The target is a Gp37 family protein from Desulfovibrionaceae.

Target sequence: MATTNEILAAVRERLATLPLAAELWPEHHEKYRLNHPLGAALVGYAGARFGDAKDVGICIQERDMVIPVILCFRQLNGPNGAIDMLDRVRTLLLGFAPPDCDKILLQAEKFAGEEDRVWWYQLDVACRTMAVEDAEEEDGPVLTHLNYEEQPL

Starting minibinder: QRRRFDDEDVKELFKEFESALKELLEDEDDLDDEDRDDIDLVFRFFRLFKRRGSARAIYLFRKMLRYLKRKLRRRRRR

This is the structural model for those sequences.
């Protein structure tokens, strides 16, 4: 099963196809300094909601994650500005499926401020997967003879 | 140790699983809401985890399929 870190890394890697610095959220965001000539996209994890537990031979819950993507850019308007890049990030992420996840959906976007002539925006995306019981494996010939059992059809 | 099934193995399992679920959903008269919800949940699990095809995911698929088959066989014998 994909870990939260693997899911976040996949989002970062997809953003890295744009002309920006794609990074995970810094350990100390107050010390973050933009070094890229255009801007950056910072990928975080804001948490998840879990659905009702279901048991279908194993215990499963729906897991609805919120992944904030923080944009910071040296220009506001025009090509490669914050608004232009927000449009491109939105298009790149809507419908992208990280490992073991449904396609990403958009949740919210907002202006997050201006500081030292760097323009900040926040795009929150929803990423849905499952929390799955780590069921104990039973030793047996079934694990070594997968095509023998016709139960799945 | 972390062996992945090759693409052909995963494709074959997906076809078998999808066919089994379609047949279970098309049994017209014996599915109650709980049975339909169980089948839908297992189908969603398969759709999410089929791309990576890990041995762990395949083991869990088979465990859930065995659960469904036992439940539906018990129902048909009533």
């Amino acid at each position: 099963m994909a870990t939260t870190n693997e899911i976040l890394a996949a989002v970062r890697e997809r953003l890295a196809t744009l002309p920006l610095a794609a990074e995970l959220w810094p350990e100390h965001h107050e010390k973050y300094r933009l070094n890229h000539p255009l801007g950056a996209a910072l990928v975080g994890y804001a948490g998840a909601r879990f659905g009702d537990a279901k048991d279908v031979g194993i215990c499963i819950q729906e897991r609805d994650m919120v992944i904030p993507v923080i944009l910071c850019f040296r220009q506001l308007n025009g090509p490669n500005g914050a608004i232009d890049m927000l449009d491109r990030v939105r298009t790149l992420l809507l419908g992208f499926a990280p490992p073991d996840c449904d396609k990403i959906l958009l949740q919210a976007e907002k202006f997050a401020g201006e500081e030292d002539r760097v323009w900040w925006y926040q795009l929150d995306v929803a990423c849905r997967t499952m929390a799955v019981e780590d069921a104990e494996e039973e030793d047996g010939p079934v694990l070594t003879h997968l095509n023998y059992e016709e139960q799945p059809l | 140790q972390r062996r992945r099934f090759d693409d052909e193995d995963v494709k074959e399992l997906f076809k078998e699983f999808e066919s089994a679920l379609k047949e279970l959903l098309e049994d017209e008269d014996d599915l109650d809401d709980e049975d339909r919800d169980d089948i839908d949940l297992v189908f969603r699990f398969f759709r999410l985890f089929k791309r990576r095809g890990s041995a762990r995911a395949i083991y869990l698929f088979r465990k859930m399929l065995r659960y469904l088959k036992r439940k539906l066989r018990r129902r048909r014998r009533r």

All structures and binding effects described here are predicted by computation, not measured.

## Design 1: Positions 41, 59 and 60

What do Leu41Met, Tyr59Ala and Leu60His do to the starting binder? Leu41, in its second helix, packs against target Lys54, Val56, Ile60 and Met130. In its third helix, Tyr59 touches target Glu137 and Leu60 touches target Ile58.

Prediction: Computed binding goes up, and this becomes the incumbent, the best design so far. The binder shifts, and Met41 trades target Val56 for Gln61 and Glu62. Ala59 only grazes the target, while His60 adds target Val132, Ala135 and a hydrogen bond to the Glu133 backbone. Methionine's flexibility and histidine's polar ring may both help.

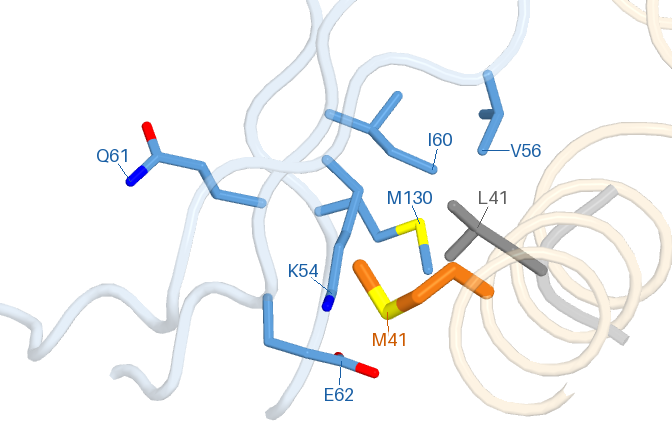
Leu41Met beside target Lys54, Val56, Ile60, Gln61, Glu62 and Met130, with the old side chain gray, the new one orange and target residues blue. These views use one predicted model apiece and draw its polar contacts as dashes; the discussion ignores those that don't recur across predictions.

## Design 2: Positions 51 and 55

How does the binder respond to Arg51Leu and Ala55Glu? Neither loop residue Arg51 nor third-helix Ala55 has a lasting target contact.

Prediction: Predicted affinity falls, and the incumbent stays. The new residues make no steady contacts either, but the binder moves and its Arg52 loses a salt bridge to target Asp100. Any effect seems indirect.

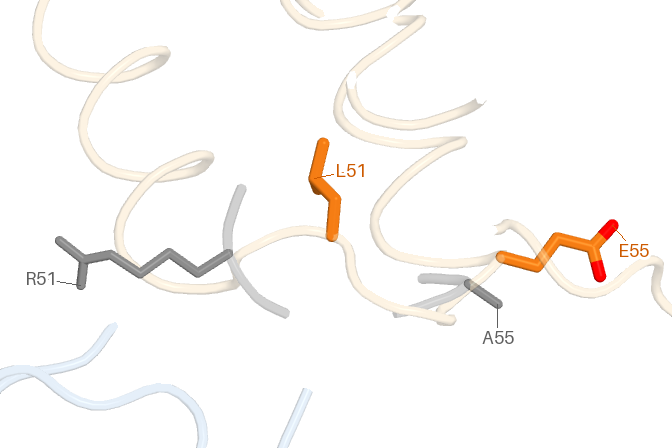
Arg51Leu and Ala55Glu, with no target residue near enough to draw.

## Design 3: Positions 45 and 48

What follows from Phe45Arg and Leu48Ile in the second helix? Phe45 lies against target Ile58, Ile60, Met130 and Val132, and Leu48 against target Cys101, Asp102, Thr129 and Met130.

Prediction: The design ranks far lower and is dropped. In a shifted pose, Arg45 forms a salt bridge with target Asp102 and a hydrogen bond to the Asp100 backbone, but leaves both isoleucines and the valine. Ile48 touches only target Asp100. The polar gains probably cannot replace the lost hydrophobic packing.

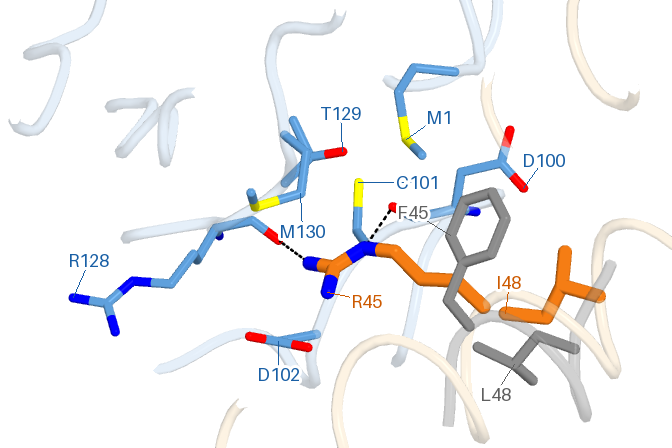
Phe45Arg and Leu48Ile near target Asp100, Asp102, Thr129 and Met130.

## Design 4: Positions 48 and 58

What if Leu48Ile is paired with Ile58Asn? Leu48 rests on target Cys101, Asp102, Thr129 and Met130, while the binder's own Ile58, in the third helix, has no steady target partner.

Prediction: Computed binding goes down sharply, so neither change is kept. Ile48 retains those neighbors and adds target Asp100, and Asn58 makes no lasting contact. However, the pose moves, separating binder Phe45 from target Ile58 and binder Phe49 from target Val132. Isoleucine's branching near the backbone may fit poorly, or asparagine may unsettle the binder's fold.

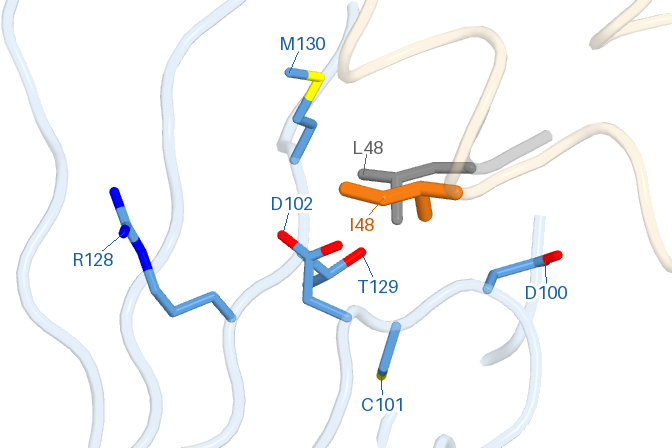
Leu48Ile among target Asp100, Cys101, Asp102, Thr129 and Met130.

## Design 5: Positions 52, 55 and 67

How do Arg52Ser, Ala55Glu and Tyr67Gln fare? Loop residue Arg52 packs against target Pro99 and forms a salt bridge with Asp100. Ala55 has no steady partner, and third-helix Tyr67 touches target Val56.

Prediction: Predicted affinity falls steeply, leaving the incumbent in place. Ser52 hardly reaches target Asp100, and Glu55 finds no partner. Gln67 hydrogen-bonds to the target backbone at Asp55 and Gly57, and the shifted binder gains salt bridges elsewhere. Losing arginine's reach and charge may outweigh these additions.

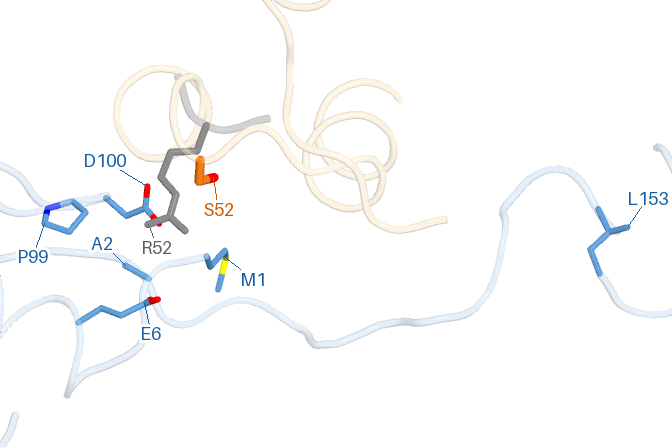
Arg52Ser near target Pro99 and Asp100.

## Design 6: Positions 38, 54 and 63

What is the effect of Asp38Asn, Ser54Phe and Lys63Pro? Second-helix Asp38 touches target Val56, loop residue Ser54 brushes target Met1, and third-helix Lys63 lies on target Ile58.

Prediction: This design ranks lower and is set aside. Asn38 adds target Lys54, Phe54 has no steady contact, and Pro63 touches target Gly57 instead of Ile58. Binder Phe45, Leu48 and Phe49 each lose a contact as the pose shifts. Proline, which interrupts a helix's backbone hydrogen bonds, is a plausible cause.

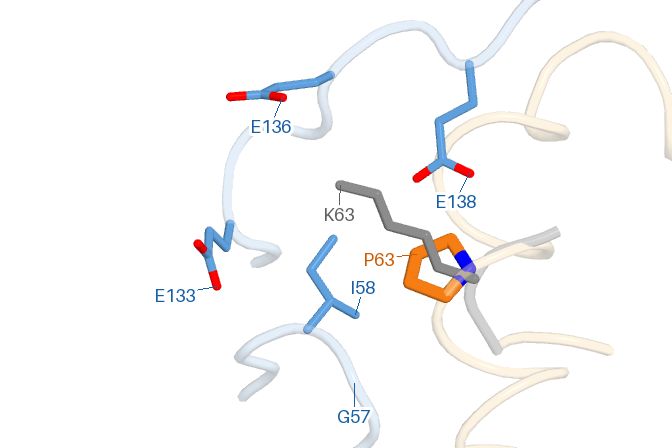
Lys63Pro beside target Gly57 and Ile58.

## Design 7: Positions 38 and 64

What happens when Asp38Asn accompanies Met64Ile? Asp38 touches target Val56, and Met64, in the third helix, packs against target Val56 and Ile58.

Prediction: Predicted affinity rises, making this the incumbent. The pose shifts, but both positions keep the same partners, so the contacts do not explain the gain. Neutral asparagine and compact isoleucine may simply suit this hydrophobic target loop better.

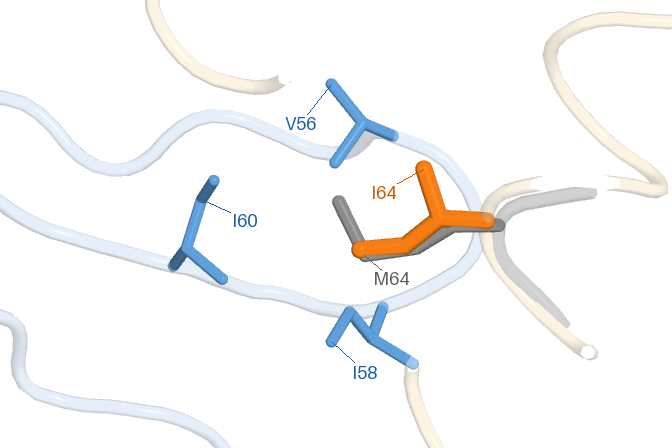
Met64Ile beside target Val56, Ile58 and Ile60.

## Design 8: Positions 56, 59 and 63

Where do Arg56Gln, Ala59His and Lys63Arg, all in the third helix, take the binder? Arg56 forms a salt bridge with target Asp134, and Ala59 has no steady contact. Lys63 touches target Ile58 and hydrogen-bonds to the Glu136 backbone.

Prediction: Computed binding goes up, and all three changes carry forward. Gln56 gives up the salt bridge but hydrogen-bonds to the backbone of target Met1. His59 packs on target Ala135 and hydrogen-bonds to Glu138. Arg63 keeps target Ile58, bonds to the Gly57 backbone and forms a salt bridge with Glu133. Together, these hydrogen-bond donors appear well matched to the acidic stretch and exposed backbone nearby.

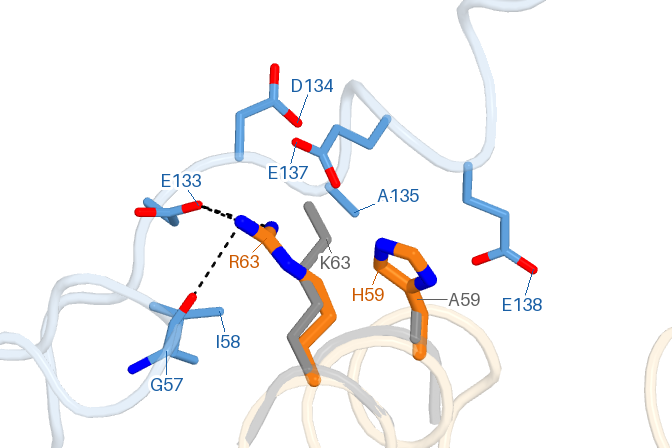
Lys63Arg and Ala59His near target Gly57, Ile58, Glu133, Ala135 and Glu138.

## Design 9: Positions 48, 54 and 63

What comes of Leu48Gln, Ser54Tyr and Arg63Lys? Leu48 packs on target Cys101, Asp102, Thr129 and Met130, and Ser54 now hydrogen-bonds to the target Met1 backbone. Arg63 engages target Gly57, Ile58 and Glu133.

Prediction: The design ranks far lower, and design 8 remains the incumbent. In an altered pose, Gln48 leaves its old partners for target Met1 and Asp100. Tyr54 loses the hydrogen bond, and Lys63 keeps only target Ile58. Poorer packing and missing polar contacts could both contribute.

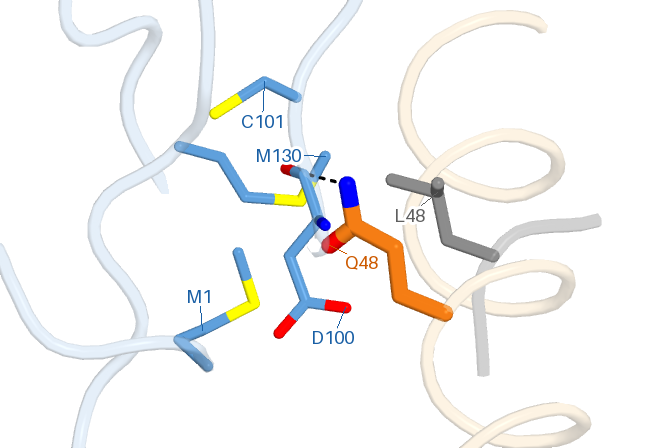
Leu48Gln near target Met1, Asp100, Cys101 and Met130.

## Design 10: Positions 1, 26 and 30

Do Gln1His, Glu26Asp and Asp30Lys matter? These binder residues sit at the N-terminus, in the first helix and in a loop, respectively, and none has a steady target contact.

Prediction: Computed binding is about unchanged, so the incumbent stays. His1 just brushes target Thr144, and the other two still have no partner. These positions probably contribute little to the interface.

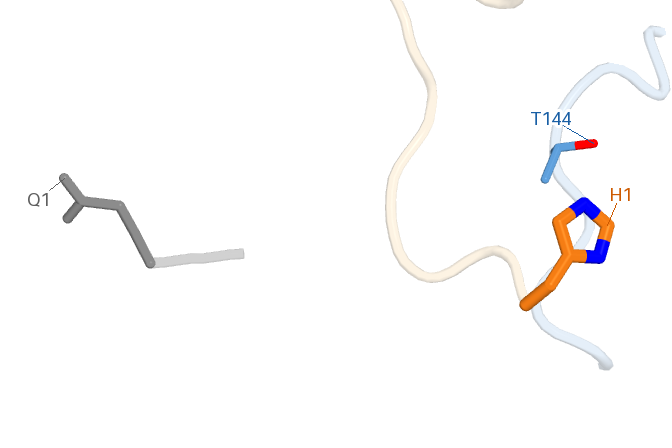
Gln1His near target Thr144.

## Design 11: Positions 48 and 59

What do two phenylalanines, Leu48Phe and His59Phe, bring? Leu48 sits against target Cys101, Asp102, Thr129 and Met130. His59 touches target Ala135 and hydrogen-bonds to Glu138.

Prediction: Predicted affinity falls a long way, and the pair is discarded. Phe48 trades target Thr129 for Asp100, while Phe59 keeps only target Ala135. Binder Met41, Arg44 and Phe49 each lose some packing. The ring may fit position 48 poorly, and at 59 it cannot supply histidine's hydrogen bond.

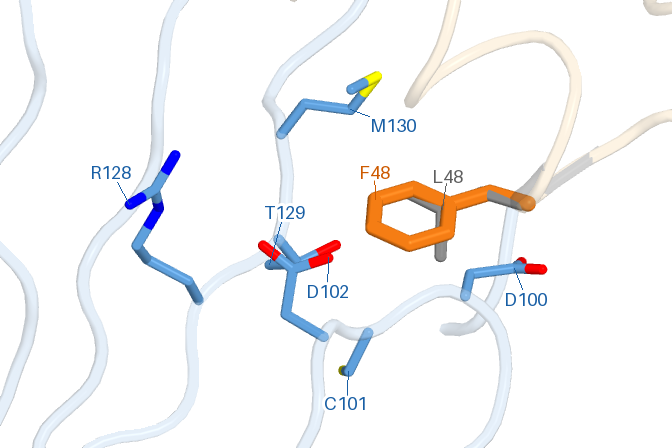
Leu48Phe among target Asp100, Cys101, Asp102, Thr129 and Met130.

## Design 12: Positions 1 and 2

How do Gln1His and Arg2Tyr play out at the binder's N-terminus? Gln1 has no steady partner, and Arg2 forms a salt bridge with target Glu150.

Prediction: Computed binding goes down markedly, and the incumbent holds. Neither new residue makes a lasting contact. The pose shifts, and binder Gln56 loses its hydrogen bond to target Met1. The missing salt bridge is a tempting explanation, but this design cannot establish it.

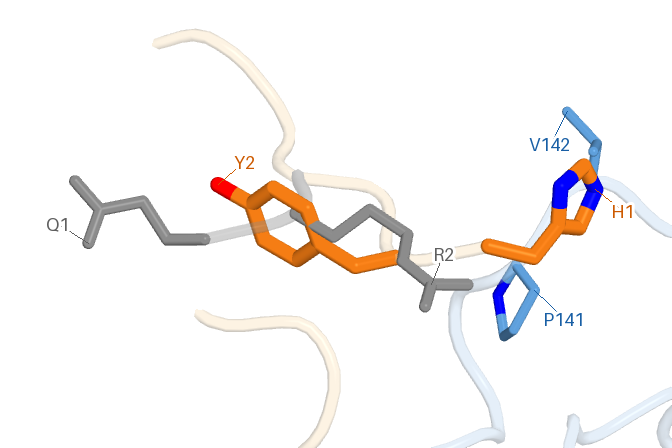
Arg2Tyr and Gln1His near target Pro141 and Val142.

## Design 13: Positions 2, 38 and 57

What about Arg2Ser, Asn38Ile and Ala57Met? Arg2 pairs with target Glu150, Asn38 packs on target Val56, and third-helix Ala57 grazes target Met1.

Prediction: This combination ranks far lower and is not kept. Ser2 and Met57 have no steady contacts, and Ile38 only skims target Lys54 and Val56. Binder Met41 and Leu48 both lose target Met130, suggesting that the larger hydrophobic residues may disturb the central packing.

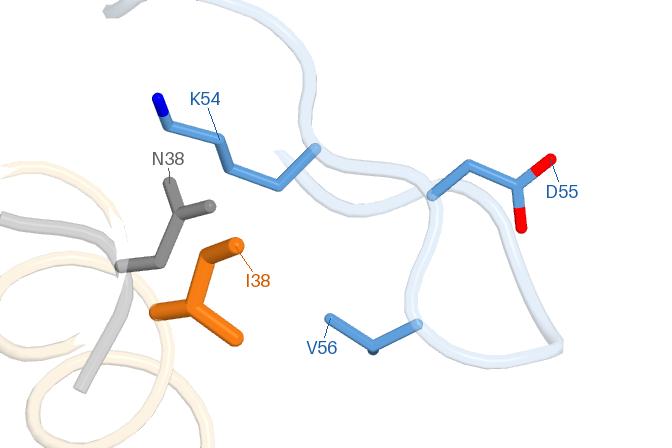
Asn38Ile near target Lys54, Asp55 and Val56.

## Design 14: Positions 52, 60 and 63

How does the binder take Arg52Tyr, His60Met and Arg63Gln? Arg52 and Arg63 form salt bridges with target Asp100 and Glu133, respectively. His60 touches target Met1, Ile58, Val132 and Ala135 and hydrogen-bonds to the Glu133 backbone.

Prediction: Predicted affinity falls, so the incumbent stands. The pose shifts. Tyr52 packs on target Pro99 and Asp100, Met60 keeps only target Ile58 and Val132, and Gln63 keeps only target Ile58. All three lose their polar bonds, which likely matters against this acidic surface.

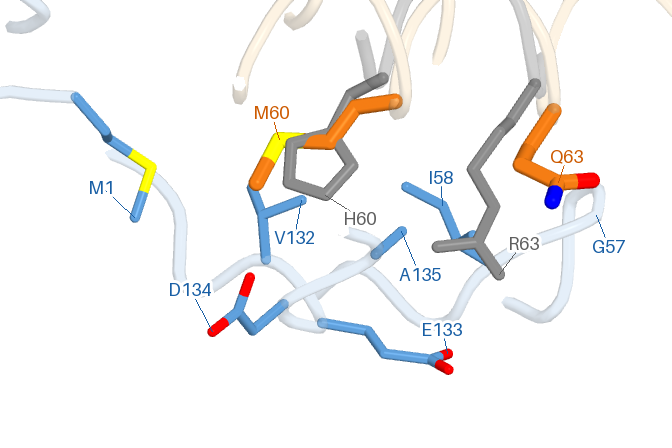
His60Met and Arg63Gln near target Gly57, Ile58, Val132 and Glu133.

## Design 15: Positions 2 and 55

What does Arg2Tyr do alongside Ala55Asp? Arg2 has its salt bridge to target Glu150, and Ala55 has no lasting contact.

Prediction: The ranking is about level, and the incumbent is retained. Neither Tyr2 nor Asp55 finds a steady partner. The salt bridge therefore looks dispensable, which leaves the large drop in design 12 unexplained.

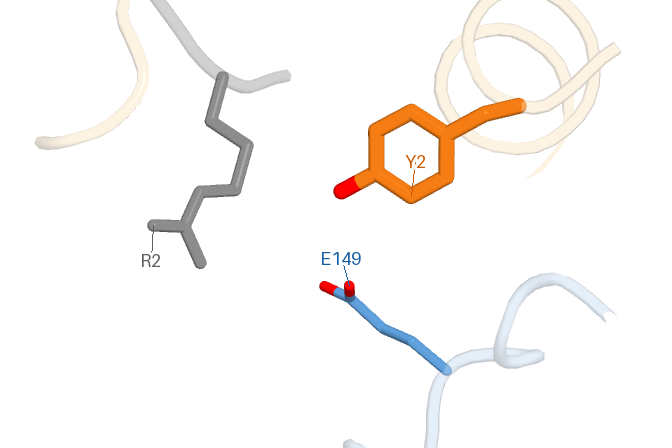
Arg2Tyr near target Glu149.

## Design 16: Positions 54, 63 and 67

What results from Ser54Met, Arg63Asn and Tyr67Met? Ser54 hydrogen-bonds to the target Met1 backbone, Arg63 links target Gly57, Ile58 and Glu133, and Tyr67 rests on target Val56.

Prediction: Computed binding goes down steeply, and the changes are dropped. The binder cannot be placed reliably, so its new contacts are unknown. Methionine lacks serine's hydroxyl and asparagine lacks arginine's reach and charge, so several anchors may be lost at once.

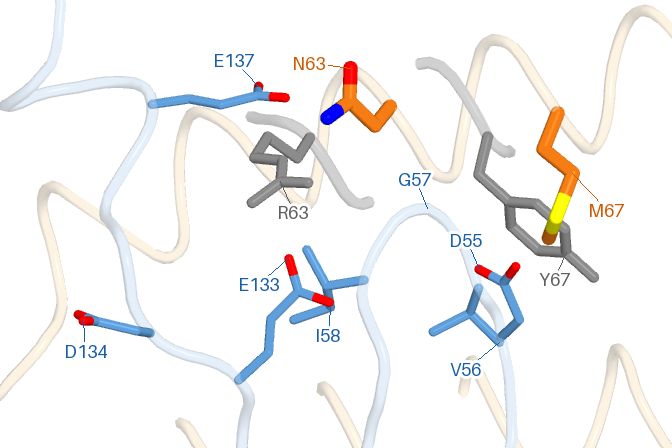
Arg63Asn and Tyr67Met, laid onto the incumbent's pose, near target Val56, Gly57, Ile58 and Glu133.

## Design 17: Positions 2, 44 and 60

How do Arg2Met, Arg44Glu and His60Gln affect things? Arg2 pairs with target Glu150. Second-helix Arg44 pairs with target Glu62 but lies near the like-charged Arg128. His60 packs around target Val132 and hydrogen-bonds to the Glu133 backbone.

Prediction: Predicted affinity holds roughly steady, and the incumbent stays. Met2 merely brushes target Val142. Glu44 loses the salt bridge and swaps one like-charged neighbor for another, target Asp102. Gln60 preserves the hydrogen bond and most of the packing, so glutamine seems able to stand in for histidine.

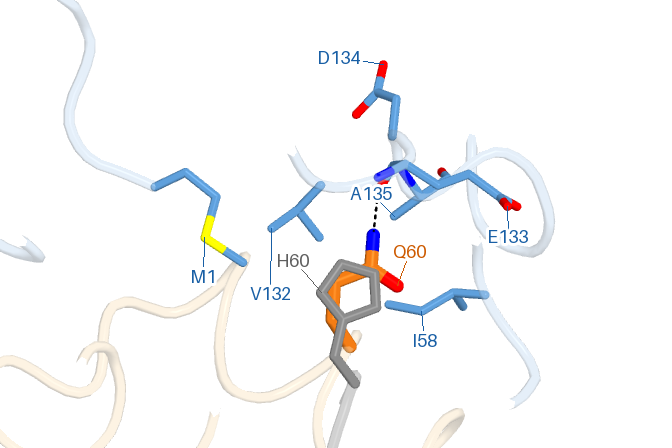
His60Gln among target Met1, Ile58, Val132, Glu133 and Ala135.

## Design 18: Positions 49, 59 and 64

What do Phe49Met, His59Val and Ile64Ser do? Second-helix Phe49 packs against target Met1, Asp100, Met130 and Val132. His59 engages target Ala135 and Glu138, and Ile64 touches target Val56 and Ile58.

Prediction: The design ranks far lower and is rejected. With the pose shifted, Met49 keeps only target Met1 and Val59 only target Ala135. Ser64 still touches target Ile58 but exchanges packing on Val56 for a backbone hydrogen bond. The smaller side chains probably leave too much hydrophobic surface uncovered.

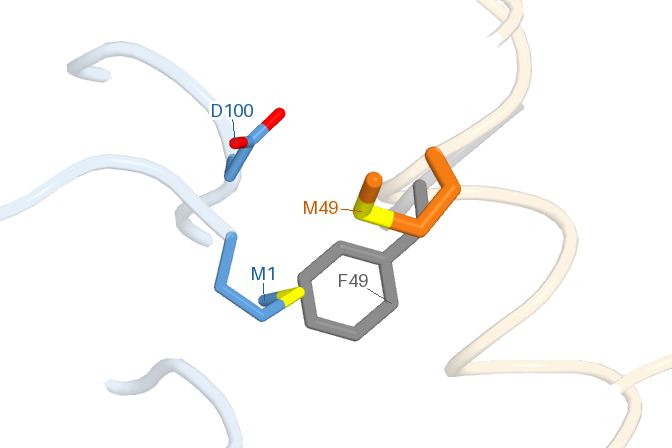
Phe49Met near target Met1 and Asp100.

## What the target wants

Design 8 is the best overall and ranks far higher than the start, with a confidently predicted interface. It carries Asp38Asn, Leu41Met, Arg56Gln, Tyr59His, Leu60His, Lys63Arg and Met64Ile.

Final sequence: QRRRFDDEDVKELFKEFESALKELLEDEDDLDDEDRDNIDMVFRFFRLFKRRGSAQAIHHFRRILRYLKRKLRRRRRR

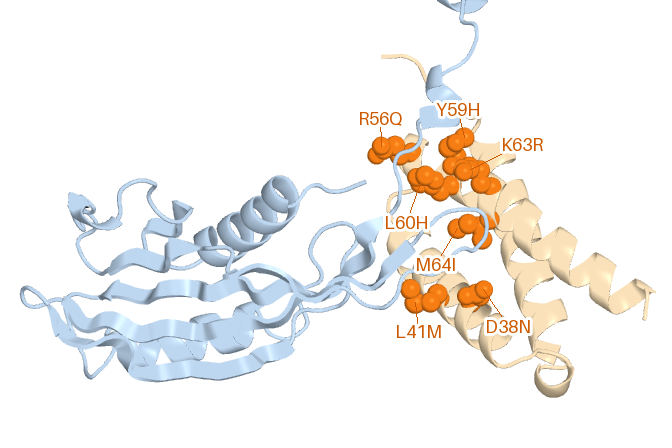
The final complex, with the target pale blue, the binder pale orange and side chains that differ from the start as orange spheres.

The predictions favor a hydrophobic center, with binder Met41, Phe45, Leu48 and Phe49 gathered around target Met130, and Val42, Ile64 and Tyr67 covering target Val56 beside a neutral Asn38. Every design that replaces Phe45, Leu48 or Phe49 ranks far lower, although changes always come in groups, so individual roles are inferred.

Around that center, the predictions favor positive charges and hydrogen-bond donors. Binder Arg52 and Arg63 meet target Asp100 and Glu133, while Ser54 and Gln56 bond to the target Met1 backbone. Binder His59 reaches target Glu138, and histidine or glutamine at 60 reaches the target Glu133 backbone. The salt bridges from binder Arg2 and Arg44 appear less important.

The predictions weigh against proline in the third helix, bulky residues at binder position 54, nonpolar replacements for the two histidines, and trading central hydrophobic packing for extra polar contacts.